The target is a phosphatidylglycerol/phosphatidylinositol transfer protein from Funneliformis: MVNAVPHKRTTSFGACPPPEGSHTQIPVLQVSLSTDPPVAGQKDAFTVSGKFTKDVTDQTKLVIAFVDIIGKKPIQDPTTVPACTGSGCPIKAGDQYTQTVEVQAPENLPVTYALVVGVGNSIPDPLGCAFAIV

The starting binder is a 78-residue miniprotein with three helices: NNLLSFAKMNEALALFFGSPSVLIIHGARMLLRQAIAEAGADDDEKVRIHYEAAREVFREEGVDVSELEREYEAYRNR

The two are predicted to dock like this:
């Protein structure tokens, strides 16, 4: 994070909360956006990276969600895509994972909301997660 | 409507949280913390608004608000 000047805010991703019933923090993903913060109605490329303790397989999902925390609902349907495909699968535990997904930001973005980015198979098997308030 | 949106959020995010409450409570906590972290000299009203919103979310989810109250009081006494 190189933006040391507070006059223009960039999205600061950090840890997600542990899953319900878990004591283990989900490993934190690195996330960058081609337009930061997202602009309502515009396409935005999410580059998601990390190293995991488990393989990424063709059953693993990458999820990107814009969430209205106060309204307790997603602002649009979350984007869910396979975390890897074809000859790009599997990505072995310990190897660098990097994927870019283009997401159109919702037309109706509240002044503040959450971005959630996750890579996982199923509960209780999340591989990585990142959370930000925008 | 909220029931359809909640079901879709639950399905997509069930991979990570188990229930929407986990994410929503964390979000409310971070709403206040980030408002405090970004606050300049003229932002006391903005921080108060975010505190009140986060507090209401905690109350609606049945979670003790004292954590938020302590953080907001610390901000006010800075």
């Amino acid at each position: 994070m190189v933006n040391a000047v507070p006059h223009k805010r960039t999205t600061s991703f950090g840890a997600c909360p542990p899953p319900e019933g878990s004591h283990t923090q989900i490993p934190v993903l690195q996330v960058s956006l081609s337009t930061d913060p997202p602009v309502a109605g515009q396409k935005d490329a999410f580059t998601v990276s990390g190293k995991f303790t488990k393989d990424v397989t063709d059953q693993t999902k990458l999820v990107i969600a814009f969430v209205d925390i106060i309204g307790k609902k997603p602002i649009q349907d979350p984007t869910t895509v396979p975390a890897c495909t074809g000859s790009g699968c599997p990505i072995k535990a310990g190897d660098q994972y990097t994927q870019t997904v283009e997401v159109q930001a919702p037309e109706n973005l509240p002044v503040t909301y959450a971005l959630v980015v996750g890579v996982g198979n199923s509960i209780p098997d999340p591989l990585g997660c990142a959370f930000a308030i925008v | 409507n909220n029931l359809l949106s909640f079901a879709k959020m639950n399905e997509a995010l069930a991979l990570f949280f188990g229930s929407p409450s986990v994410l929503i409570i964390h979000g409310a906590r971070m709403l206040l913390r980030q408002a405090i972290a970004e606050a300049g000299a003229d932002d006391d009203e903005k921080v108060r608004i975010h505190y009140e919103a986060a507090r209401e979310v905690f109350r609606e989810e049945g979670v003790d608000v004292s954590e938020l109250e302590r953080e907001y009081e610390a901000y006010r006494n800075r």

The site is a largely hydrophobic stretch of target strands, including V63, V67, V116, F131 and I133, bordered by loops carrying P17, I69 and I70. Binder helices 1 and 2 cover most of it, while salt bridges reach target R9, K72 and D77. Every structure and binding effect described here is a computed prediction, and none has been measured. Each design is compared with the reference, the best sequence up to that point.

## Design 1: S19H, L23V and Q34D

What happens when loop replacement S19H joins L23V and Q34D in helix 2? The design is predicted to bind worse. Hydrogen bonds to target E20 and the I133 backbone disappear, and the shorter valine keeps target F131 but loses V67 and V116. No single loss can be blamed.

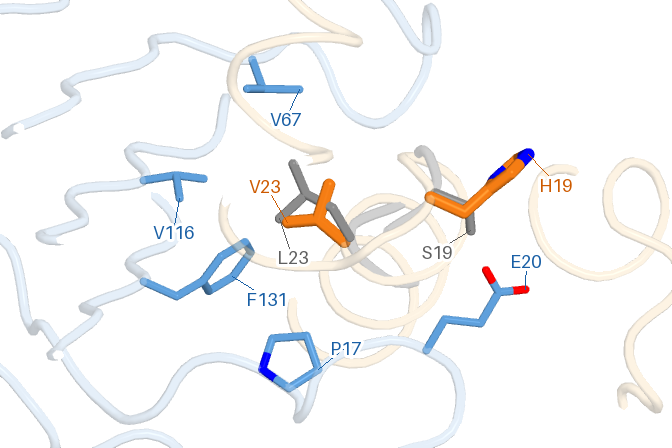
L23V and S19H near target E20, V67, V116 and F131, with old side chains gray, new ones orange and target residues blue. Dashes in these pictures mark polar contacts in a single prediction; the text goes by what most predictions agree on, which may be fewer bonds.

## Design 2: L15P

How does helix 1 respond to L15P? It outperforms the start in silico and becomes the reference. Leucine rested against target N121 and S122, whereas proline only grazes that loop. Elsewhere, binder F6 gains target K73 and P74, while some other contacts lapse. Proline's constrained backbone may reseat the helix, but its own contacts don't explain the gain.

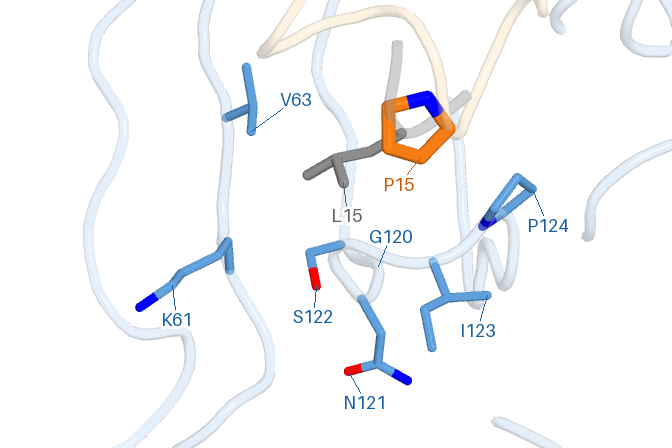
L15P beside target N121, S122 and P124.

## Design 3: A12S

Does adding a hydroxyl to helix 1 with A12S matter? Predicted binding is about the same. Serine meets target P78 just as alanine does, with no new hydrogen bond to the target, so A12 stays.

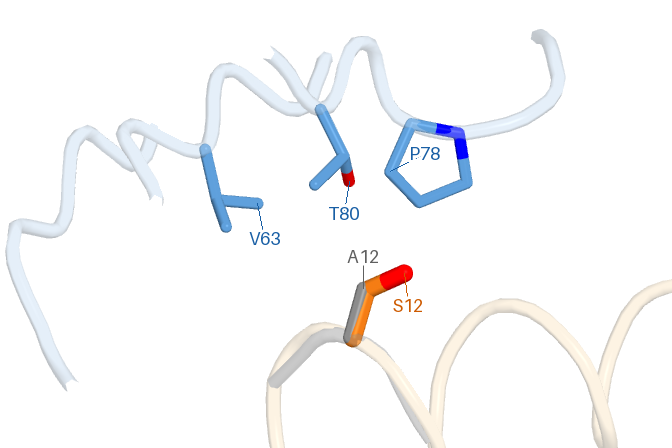
A12S with target V63, P78 and T80.

## Design 4: F17K, I24V and A53G

What about one replacement per helix, F17K, I24V and A53G? Together they are expected to reduce affinity sharply. Binder F17 lay against target C16, P17 and V116 and made a backbone hydrogen bond to target E20; lysine keeps none of this. Valine loses target I69, and glycine scarcely reaches target I70. Trading an aromatic ring for a charge in a nonpolar patch is probably the main cost, though it isn't tested alone.

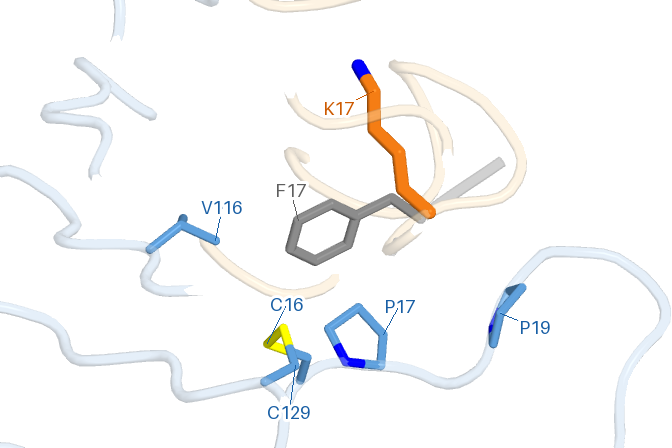
F17K near target C16, P17, P19 and V116.

## Design 5: L23Y, I24E and A28T

How do L23Y, I24E and A28T fare in helix 2? They underperform in silico. Tyrosine loses target F131, glutamate loses target I69, and position 28 remains peripheral. Binder Q34 also lets go of target I133. Larger or more polar side chains may fit this hydrophobic face poorly.

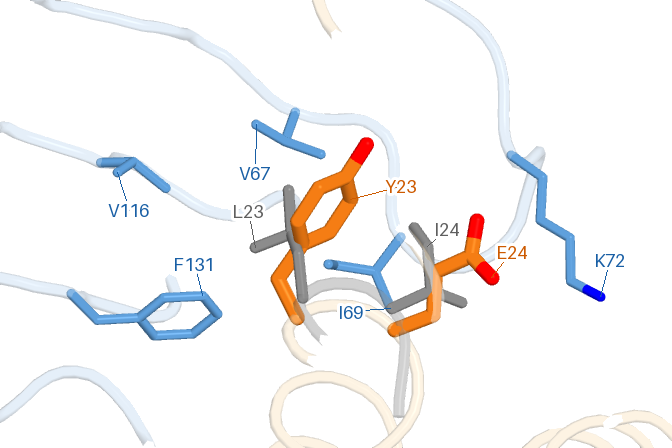
L23Y and I24E with target V67, I69, K72 and F131.

## Design 6: F6L, H26F and L31F

What if F6L, H26F and L31F redistribute phenylalanines across helices 1 and 2? Computed binding holds level, and the reference stands. Position 6 loosens from target K73 and P74, position 26 keeps target P17 and F131, and position 31 loses target I69 and I133. New contacts, such as binder V57 with target I70, may compensate.

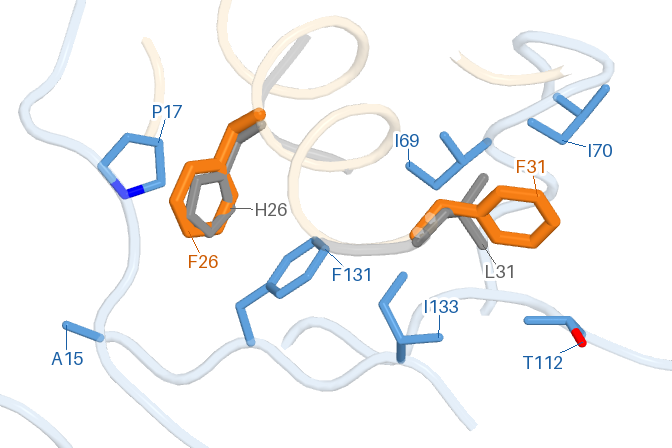
L31F and H26F with target P17, I70, T112 and F131.

## Design 7: M9G, V22T and I24V

Do M9G in helix 1 and V22T and I24V in helix 2 shift the balance? Expected affinity is essentially unchanged. Glycine gives up target V67, threonine target E20 and valine target I69, while binder L13 and F17 pick up hydrophobic contacts. Tolerance of I24V here suggests it was not the main problem in design 4.

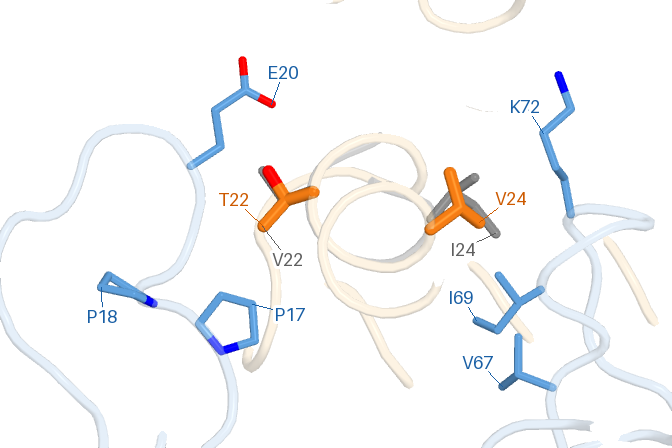
V22T and I24V near target P17, E20, I69 and K72.

## Design 8: F6M, I24F and L31I

What comes of three hydrophobic exchanges, F6M, I24F and L31I? The design is predicted to bind better, and all three join L15P in the reference. Each keeps its target partners: K73 and P74 for methionine, I69 and K72 for phenylalanine, and I69, I70, T112 and I133 for isoleucine. Binder F17 gains target F131, and binder H50 forms a hydrogen bond with target T112. A better match of shapes is plausible, with the credit belonging to the set.

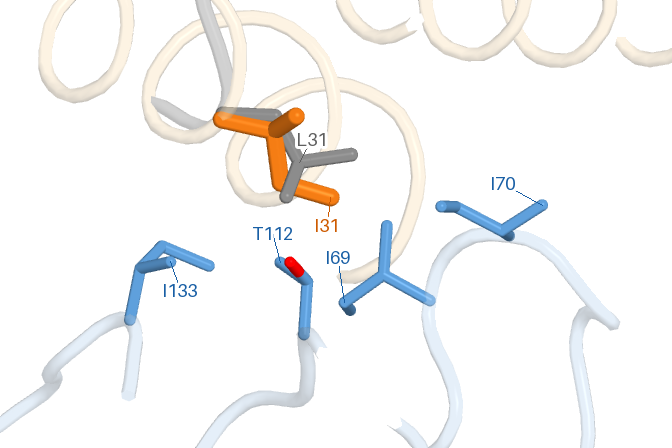
L31I among target I69, I70, T112 and I133.

## Design 9: L13E

What does a charge do in helix 1, as in L13E? It is expected to reduce affinity. Leucine sat against target A65, while glutamate only brushes target V63, A65, V67 and V116. These nonpolar strand residues probably offer a carboxylate nothing in return for the water it must shed.

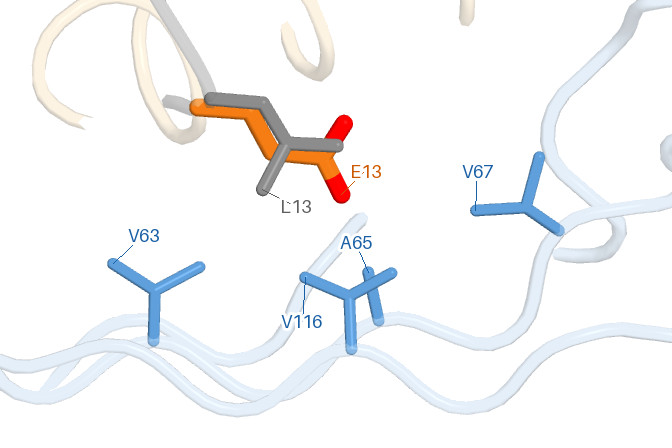
L13E facing target V63, A65, V67 and V116.

## Design 10: M9F

Does an aromatic ring from M9F make a difference in helix 1? The design ties with the reference in silico. Phenylalanine retains target V67 and P74 and adds P78, but binder F17 loses target F131. An extra local contact need not improve the whole interface.

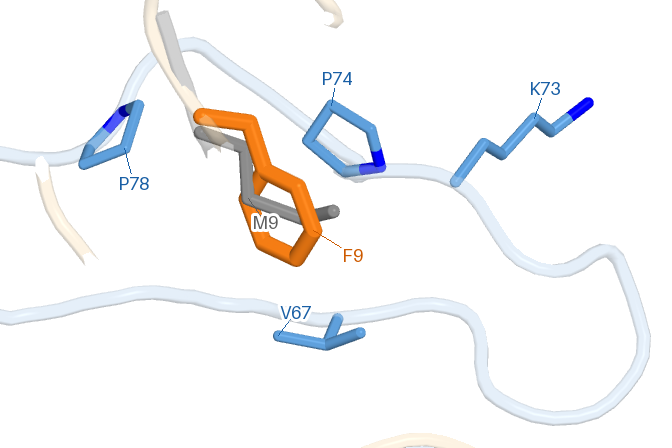
M9F with target V67, P74 and P78.

## Design 11: H26F, I31L and H50K

How do H26F and I31L combine with H50K in helix 3? Predicted binding hardly moves. Either ring at position 26 meets target P17 and F131. Leucine loses target I69 and I133, and lysine leans on target T112 without histidine's hydrogen bond. The contacts don't show why these losses are tolerated.

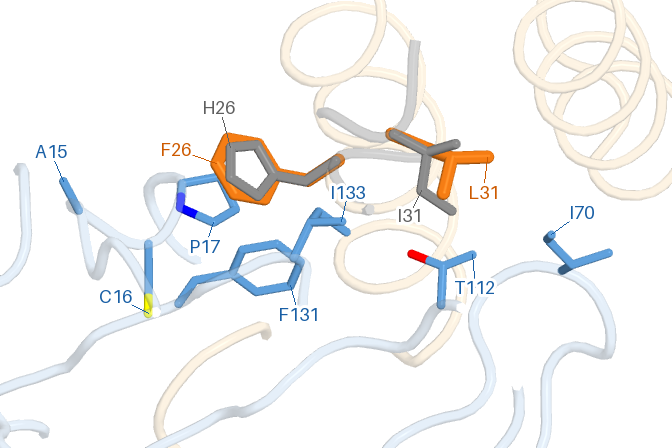
I31L and H26F near target P17, I70, T112 and F131.

## Design 12: M30I

What is the effect of M30I, a branched side chain in helix 2? Modelled affinity stays about level. Methionine spans target F131 and I133, whereas the shorter isoleucine reaches only I133, so the full span appears dispensable.

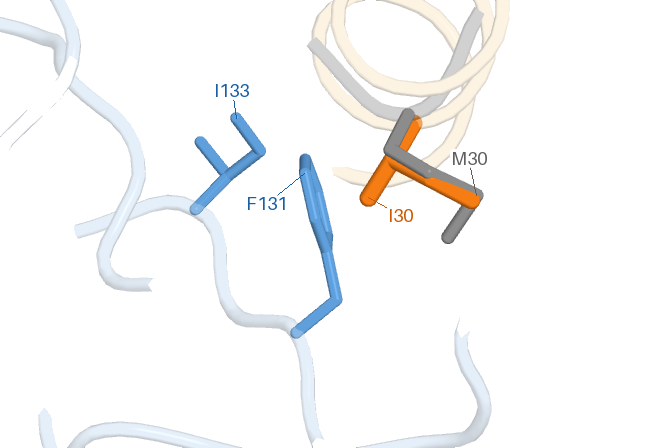
M30I beside target F131 and I133.

## Design 13: S5I, G27W and H50N

Where do S5I, G27W and H50N lead? The design is predicted to bind far worse. Isoleucine settles against target P74 and Q76, and tryptophan against target I69, I70 and I133, while asparagine loses the hydrogen bond to target T112. Binder F16, F17 and S19 each lose contacts too. Bulk where helix 2 had only a glycine may push the binder out of position.

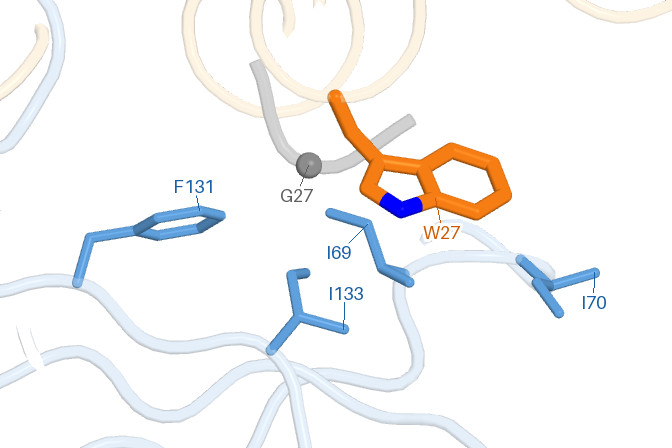
G27W with target I69, I70, F131 and I133.

## Design 14: H50N

What does H50N do alone? It leaves predicted binding much as it was, although the hydrogen bond to target T112 fades to a glancing contact. That bond seems optional, which points to G27W, S5I or the combination as the trouble in design 13.

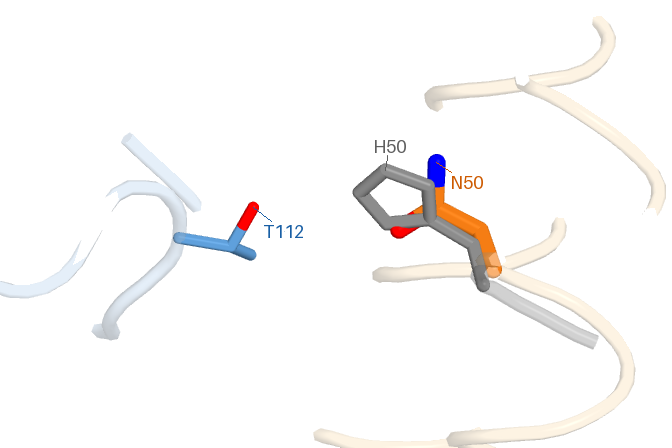
H50N next to target T112.

## Design 15: H26F, I31L and H50Y

What if H26F and I31L come with H50Y? The result is on par with the reference in silico. Position 26 keeps its partners, and leucine retains only target I70. Tyrosine lies against target I70 and T112, perhaps covering some of what position 31 gives up.

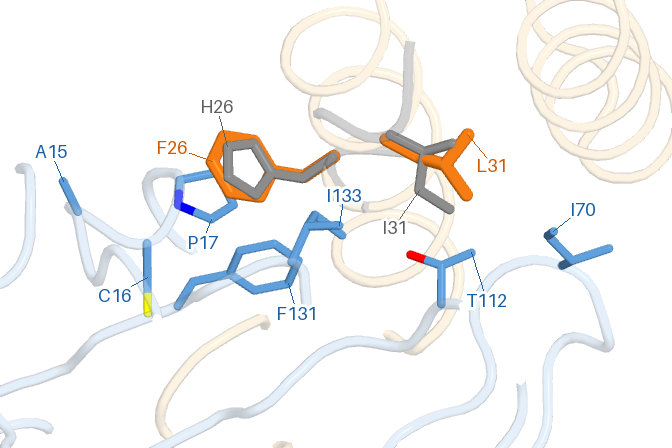
I31L and H26F with target P17, I70, F131 and I133.

## Design 16: Q34E

Does turning an amide into an acid with Q34E matter in helix 2? No clear change in affinity is expected. Glutamate still touches target I133 but loses glutamine's hydrogen bond to its backbone. That bond alone is therefore unlikely to explain design 1.

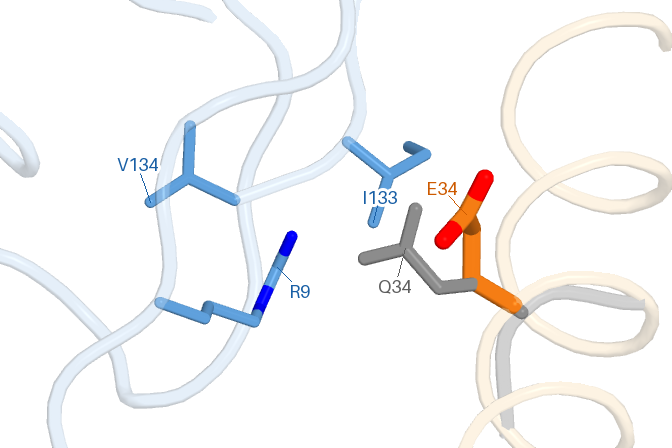
Q34E near target R9, I133 and V134.

## Design 17: L13V

How does helix 1 take the shorter side chain of L13V? Computed binding is comparable, even though contact with target A65 becomes faint. Both valine and glutamate loosen this contact, so the penalty for L13E more likely comes from its charge.

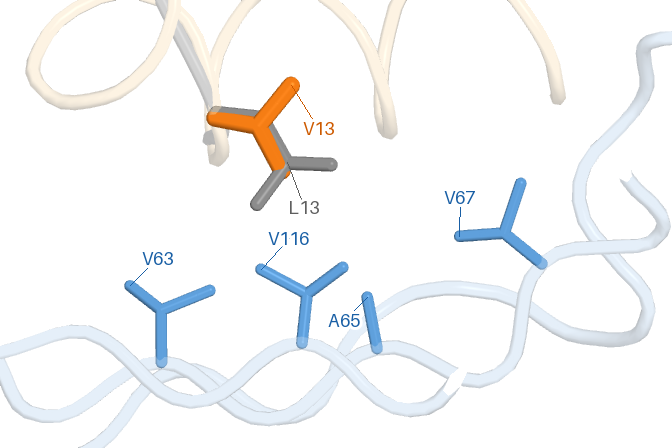
L13V facing target V63, A65, V67 and V116.

## Design 18: P20L, D44G and E56R

What follows from P20L in helix 2 with D44G and E56R in helix 3? The design is predicted to bind about as well as the reference. Positions 20 and 44 make no lasting target contact before or after, and arginine merely skims target I70.

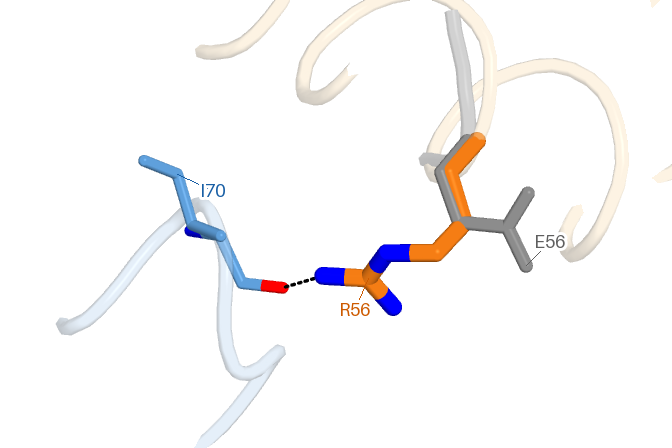
E56R near target I70.

## What the target wants

The best design overall is design 8, which carries F6M, L15P, I24F and L31I and is predicted to bind far better than the start: NNLLSMAKMNEALAPFFGSPSVLFIHGARMILRQAIAEAGADDDEKVRIHYEAAREVFREEGVDVSELEREYEAYRNR

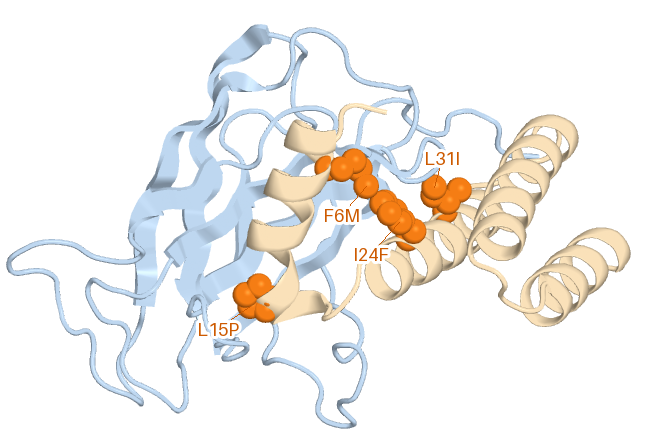
The final complex, with the target pale blue, the binder pale orange and side chains that differ from the start as orange spheres.

The predictions favor a hydrophobic center. Binder F16 lies across target V63, G118 to G120 and P126, and binder F17 links target C16 and P17 to V116 and F131. Around these rings, the favored binder has a nonpolar residue at 13, proline at 15, leucine at 23, and M6, F24 and I31 together along the target's I69 to P74 stretch. Binder K8 and E38 form salt bridges with target D77 and R9, as do binder E60 and E61 with target K72, though these positions, like F16, are never varied.

Binder positions 9, 12, 26, 30, 34 and 50 accept some replacements with little predicted effect. The clearest thing to avoid is a negative charge at 13. Designs with several replacements also argue, less directly, against charge at 17 or 24, valine or tyrosine at 23, and bulk at 27. On this surface, side chains that fit appear to matter more than added contacts or the hydrogen bonds from positions 34 and 50.